A tyrosine near the end of a short helix, flanked by a glutamate and a glycine, is the landmark of this site on a bacterial DUF968 domain-containing protein. All structures and binding effects here are computed, not measured, and may be mistaken.

Target sequence: MKPTASERRHMERIASIPCLVCGARSTVHHVTAGIHGGRVSRRHDRTVPLCPRHHQIQHGPRESVEALGHGGFYREYGIDLMDEAERLWIESSRRYAA

Starting minibinder, 66 residues: QSASEAFRREAEQRMNIRATSLFRASRSDPEARRVLERLLREMLRDPASSYTYKRRAERLLEALAQ

Backbone model:
């Protein structure tokens, strides 16, 4: 589905936040994308900032959420990405109250 | 204030990165584990910590127990 205006502003903010793992320049990662029985789930309010190394398998074949999965990412870094996505969405909602 | 909010957010991010670094070290370094556990309990006791910041600390403590 297309993002709403508030979701689009949220994802722009996410892109400006340093990587949750290492503080490097971020990309936008959609939490839970592609985990529902072969269907892609793209919740634009469930997004987190991760650098390419911690986001994408081609840049982090042992380090990224694409390589580790959500559970492996939690075990490796102690970061629950769903909780972080919720926190960041709540913060955006307070900032852009619309 | 905007500057005060930005300062808190930046400090929060730096602490989250430090906590992640300590967590990874704690797998092989008992000193890092002790430092991390102390840091996390201080975060939980601090009344200025937001709910989601405290939730992060709780999740890290759970991960250490595994």
């Amino acid at each position: 589905m297309k993002p709403t205006a508030s979701e689009r502003r949220h994802m722009e903010r996410i892109a400006s936040i340093p990587c949750l793992v290492c503080g490097a320049r971020s990309t936008v990662h959609h939490v839970t994308a592609g985990i529902h029985g072969g269907r892609v789930s793209r919740r634009h309010d469930r997004t987190v900032p991760l650098c390419p190394r911690h986001h994408q398998i081609q840049h982090g074949p042992r380090e990224s959420v694409e390589a580790l999965g959500h559970g492996g990412f939690y075990r490796e870094y102690g970061i629950d990405l769903m909780d972080e996505a919720e926190r960041l969405w709540i913060e955006s909602s307070r900032r852009y109250a619309a | 204030q905007s500057a005060s909010e930005a300062f808190r957010r930046e400090a929060e991010q730096r602490m989250n990165i430090r906590a992640t670094s300590l967590f990874r070290a704690s797998r092989s370094d008992p000193e890092a584990r002790r430092v991390l556990e102390r840091l996390l309990r201080e975060m939980l006791r601090d009344p200025a910590s937001s709910y989601t910041y405290k939730r992060r600390a709780e999740r890290l403590l759970e991960a250490l127990a595994q």

That tyrosine is the target's Tyr77. Binder helix 1 meets it with Thr20, Phe23 and Arg24 and also lies along the target loop from Pro18 to Gly23. Binder helix 3 faces the target between Tyr74 and Arg87. Each round mutates the baseline, meaning the best binder so far.

Q: What does E12K/R24V, in helix 1, do to the starting design?

A: The pair is predicted to diminish binding. Binder Glu12 has no stable contact, whereas Arg24 forms a salt bridge with target Glu76 and rests against Tyr77. Losing that bridge is a plausible cause, but the mutations come together and the variant cannot be placed reliably on the target.

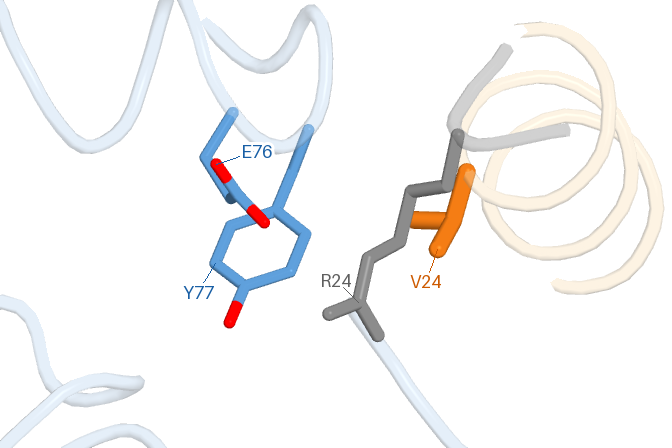
R24V beside target Glu76 and Tyr77, with the old side chain gray, the new one orange and target residues blue. The close-ups each come from a single predicted structure, whose polar contacts are dashed; the description keeps to bonds found in a majority of the models.

Q: How does R56I, in helix 3, fare?

A: It is predicted to diminish binding. Binder Arg56 lies against target Ile79, so a hydrophobic replacement might seem suitable. Perhaps branched isoleucine lacks the necessary reach, though the modelled complex is too uncertain to tell.

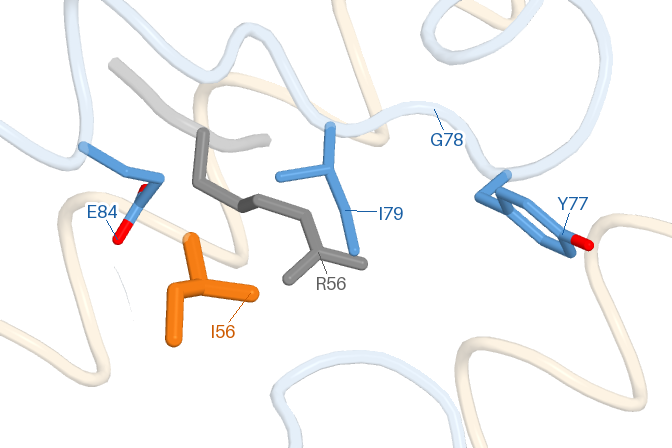
R56I near target Tyr77, Gly78, Ile79 and Glu84.

Q: What follows from I17V, in helix 1?

A: Diminished binding is predicted. Binder Ile17 covers target Cys22 and Gly23, and valine, one carbon smaller, offers less surface. No dependable binding geometry emerges to show whether that is the cause.

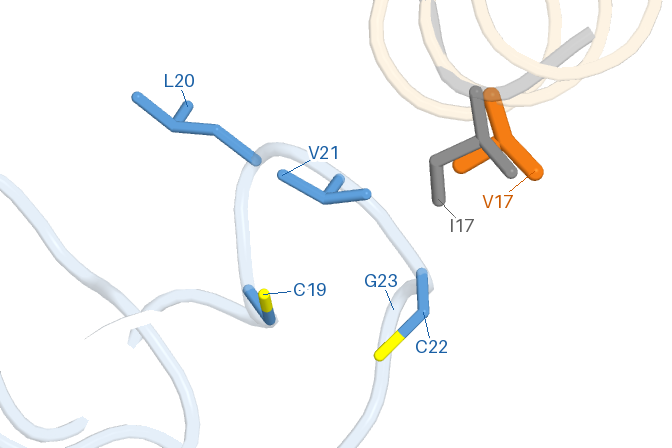
I17V, overlaid on the earlier design's pose, beside target Cys19 to Gly23.

Q: And the combination I17V/F23K?

A: This too is predicted to diminish binding, again without a trustworthy placement. Binder Phe23 spreads its ring over target Glu76, Tyr77 and Gly78, a flat contact that lysine would struggle to copy. Since I17V is unfavorable alone on this baseline, the share due to F23K is unknown.

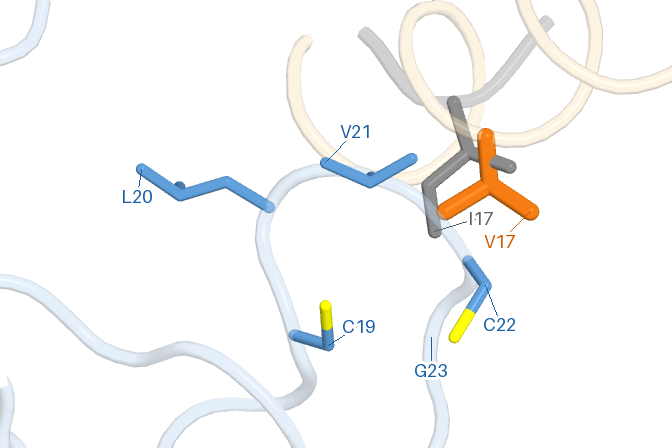
I17V and the target loop from Cys19 to Gly23.

Q: What is the effect of R9E/R27K, both in helix 1?

A: The pair is predicted to boost binding and becomes the baseline. Binder Arg9 has no regular partner, but Glu9 forms a salt bridge with target Arg95, despite touching the like-charged Glu91. Binder Lys27 keeps arginine's hydrogen bond to the backbone of target Arg75 and adds packing, a backbone hydrogen bond and a salt bridge with Glu76. Better charge pairing at either position could be responsible.

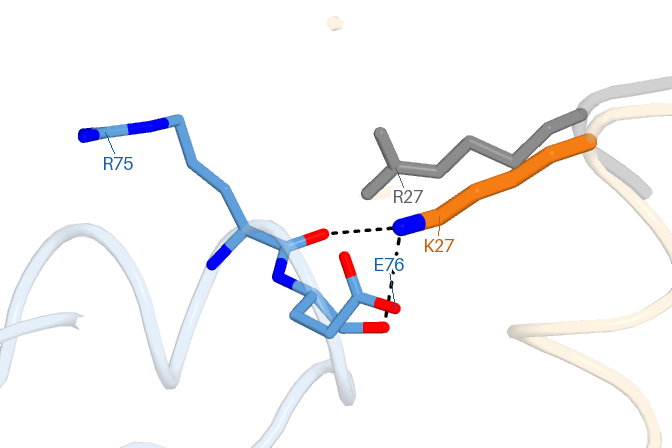
R27K next to target Arg75 and Glu76.

Q: How does the new baseline respond to R59N, in helix 3?

A: Predicted binding is about the same, so the mutation is not kept. Binder Arg59 leans on target Tyr74 and forms salt bridges with Asp80 and Asp83. Asparagine retains the backbone hydrogen bond to Tyr74 and makes a hydrogen bond to Asp83, which may offset the lost charge.

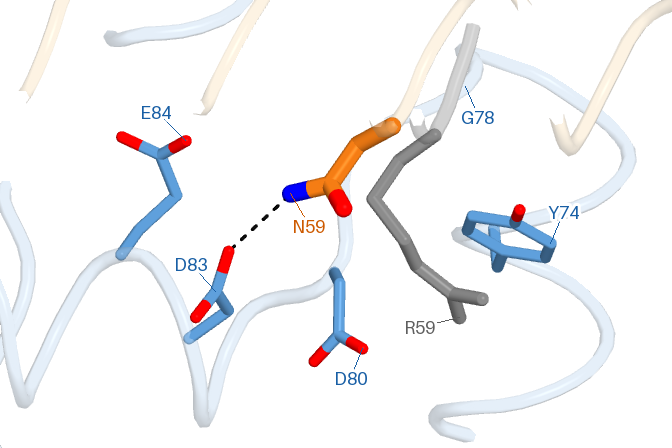
R59N among target Tyr74, Gly78, Asp80, Asp83 and Glu84.

Q: What happens with I17V/T52S?

A: The round leaves predicted binding essentially level, and the baseline stands. Binder Val17 touches target Val21 as well as the Cys22 that isoleucine reaches. In helix 3, Ser52 keeps threonine's contact with target Arg87 and adds hydrogen bonds to Arg87 and Glu91. Both mutations may be harmless here, or their effects may cancel.

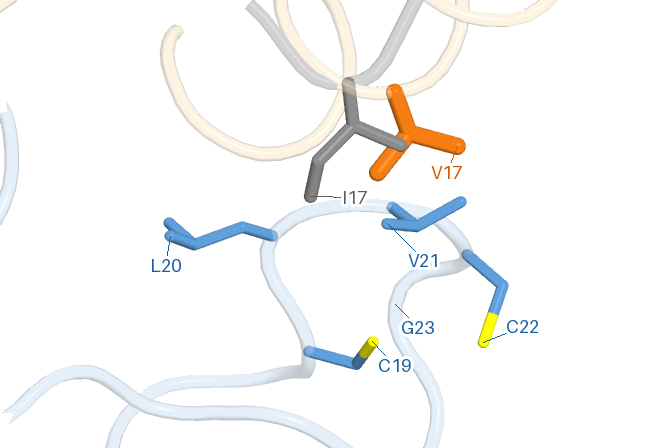
I17V facing target Cys19, Leu20, Val21, Cys22 and Gly23.

Q: What does L60K, in helix 3, do?

A: It is predicted to boost binding greatly, and it joins the baseline. Binder Leu60 simply sits against target Gly78, while lysine keeps that contact and donates a hydrogen bond to the backbone of Tyr77. Carbonyls at the end of a helix often lack partners, which probably makes an amino group welcome. Elsewhere, binder Arg56 gains packing and a salt bridge with target Glu84, while Lys27 loses its hydrogen bond to target Glu76 and Arg59 its bridge to target Asp83.

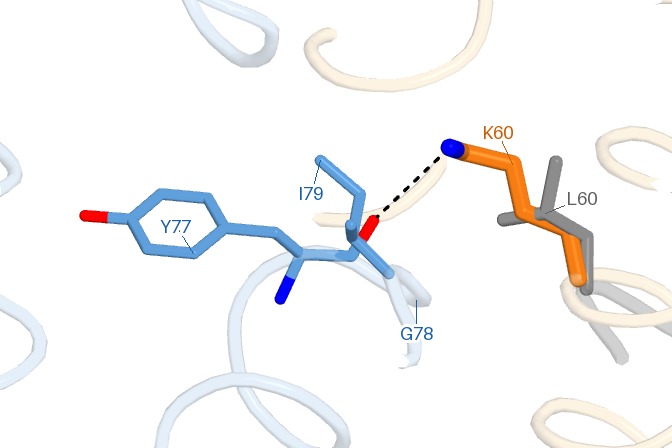
L60K beside target Tyr77, Gly78 and Ile79.

Q: With binder Lys60 in place, how does I17V alone fare?

A: Little change in binding is predicted, and Ile17 stays. Valine holds on to target Cys22 but not Gly23, while binder Arg59 trades packing against target Tyr74 for a bridge to Asp83. The same mutation is unfavorable in the starting design, so the improved interface may better absorb a small loss.

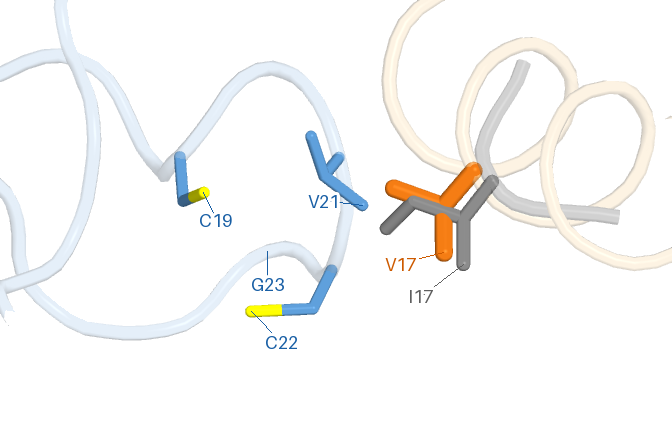
I17V with target Cys19, Val21, Cys22 and Gly23.

Q: What about I17V/R56Y?

A: Together they are predicted to diminish binding sharply. Binder Val17 shifts from target Gly23 toward Val21, keeping Cys22. Binder Tyr56 still touches target Glu84 but cannot form arginine's salt bridge, and binder Tyr51 leaves target Arg87. New polar contacts from binder Lys27, Arg59 and Lys60 do not compensate. Because I17V alone is neutral on this baseline, R56Y is the likely cause.

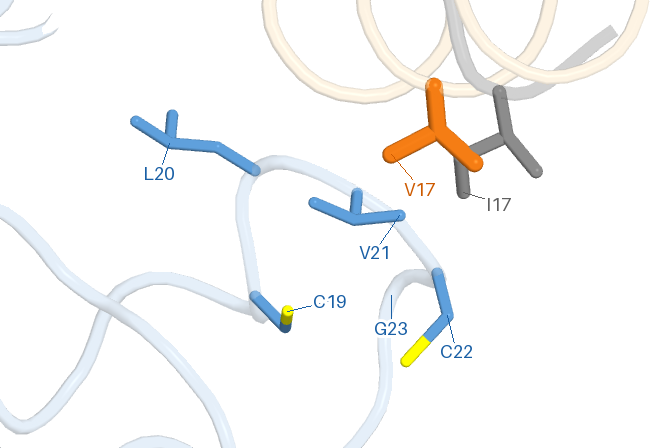
I17V alongside target residues Cys19 through Gly23.

Q: How does R24K/K27H compare with the baseline?

A: Predicted binding holds roughly steady, and neither mutation is carried forward. Binder Lys24 stays against target Tyr77 but gives up arginine's packing and salt bridge with Glu76. Binder His27 keeps lysine's contacts with target Arg75 and Glu76 and adds a hydrogen bond to the Glu76 backbone, possibly balancing the loss.

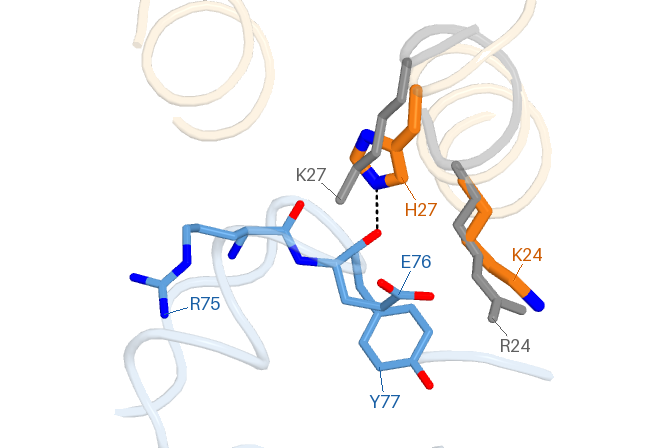
R24K/K27H near target Arg75, Glu76 and Tyr77.

Q: What does R59N do on the baseline that carries Lys60?

A: It makes no appreciable difference to predicted binding, so Arg59 remains. Packing against target Tyr74 and the bridge to Asp80 give way to a hydrogen bond with Asp83. The binder's backbone bond to Tyr74 survives, which may explain why either side chain serves.

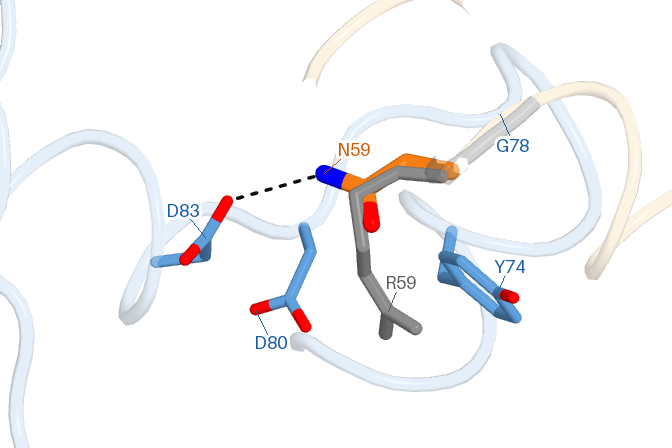
R59N with target Tyr74, Gly78, Asp80 and Asp83.

Q: What comes of A48G, in a binder loop?

A: Binding is predicted to stay much as it is, and the baseline is unchanged. Neither alanine nor glycine makes a lasting contact with the target, and any added flexibility seems to matter little.

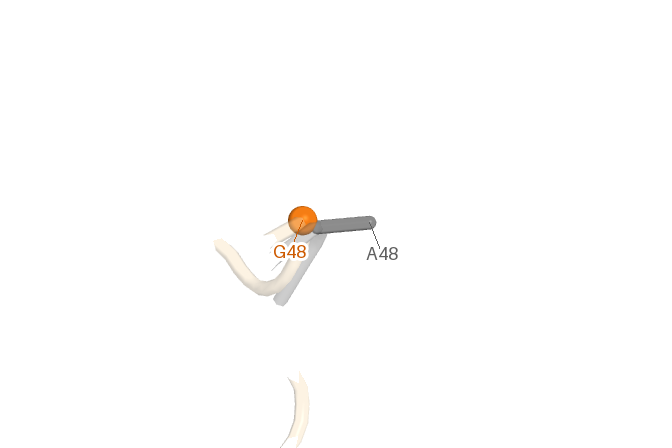
A48G, with no target residue close enough to draw.

Q: How does R24Y turn out?

A: This mutation is predicted to diminish binding severely. Binder Tyr24 rests against target Glu76 and Tyr77 as arginine does, but the salt bridge to Glu76 is gone. Lysine also lacks that bridge yet is tolerated alongside K27H, so the problem may be the loss of positive charge or the rigid ring, more than the bridge itself.

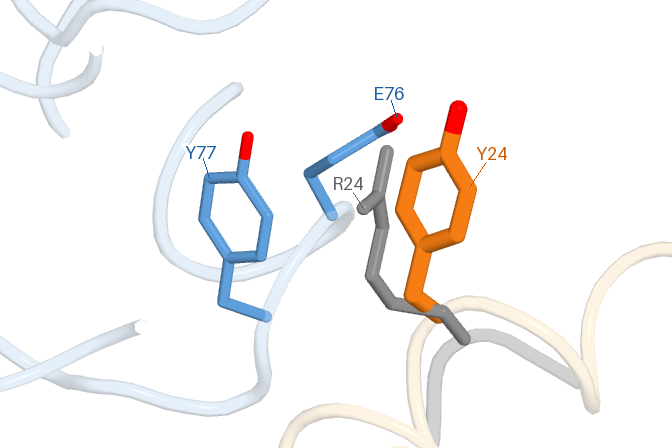
R24Y against target Glu76 and Tyr77.

Q: What is the result of T52S/E62R, both in helix 3?

A: The prediction is diminished binding. Binder Ser52 keeps contact with target Arg87 but lacks threonine's hydrogen bond to Glu91, while binder residue 62 only grazes target Tyr74 in either form. Binder Tyr51 and Arg59 also lose their packing against target Arg87 and Tyr74, respectively. Serine does reach Glu91 in the I17V/T52S round, and neither mutation can be blamed alone.

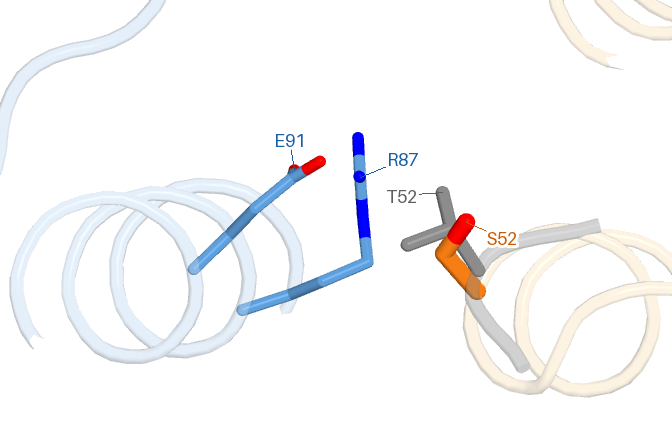
T52S beside target Arg87 and Glu91.

Q: Where does F23Y/K60T lead?

A: The pair is predicted to diminish binding steeply. Binder Tyr23 keeps phenylalanine's contacts and adds packing and a backbone hydrogen bond with target Arg75. Binder Thr60 bonds to the backbone of target Gly78 instead of Tyr77 and no longer packs there, while binder Arg56 shifts its packing from target Glu84 to Ile79. Given the L60K result, losing lysine is the likelier cause, though F23Y is never tested alone.

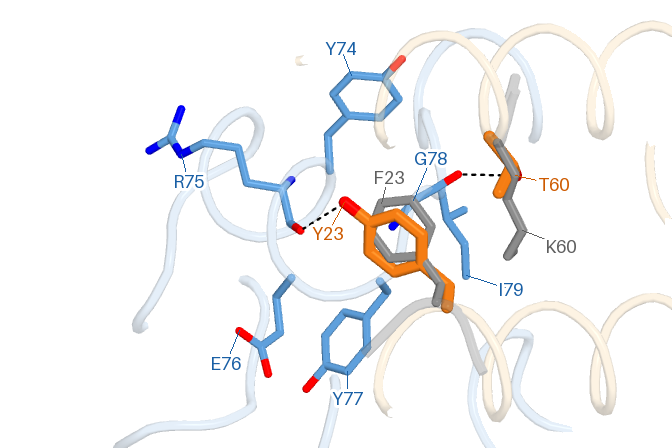
F23Y/K60T with target residues Tyr74 through Ile79.

The best design overall carries R9E/R27K/L60K, which together are predicted to boost binding greatly over the start, with a confidently modelled interface.

Final sequence: QSASEAFREEAEQRMNIRATSLFRASKSDPEARRVLERLLREMLRDPASSYTYKRRAERKLEALAQ

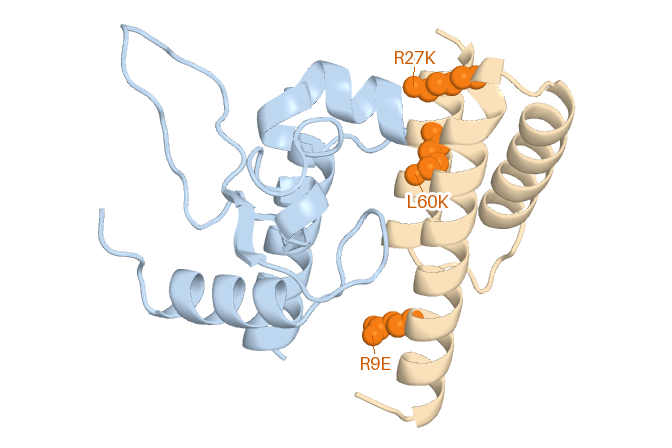
The whole final complex, with the target pale blue, the binder pale orange and side chains that differ from the start as orange spheres.

The predictions favor a binder that surrounds the helix end at target Tyr77 with long, positive side chains. The clearest case is binder Lys60, which reaches the Tyr77 backbone. Binder Arg24 and Arg56 pair with target Glu76 and Glu84. Binder Glu9 and Lys27, supported only as a pair, engage target Arg95 and the Arg75 backbone.

Packing comes from binder Ile17 on the target loop and from Thr20 and Phe23 around target Tyr77, while binder Tyr51, Thr52 and Arg55 gather at target Arg87. Of these, only position 17 is tested alone, and it accepts valine once the interface has improved. Binder position 59 takes arginine or asparagine, and loop position 48 takes alanine or glycine.

The predictions argue against hydrophobic or aromatic replacements at binder positions 24 and 56, and against leucine or, less certainly, threonine at 60. At these positions they favor side chains that combine reach with positive charge.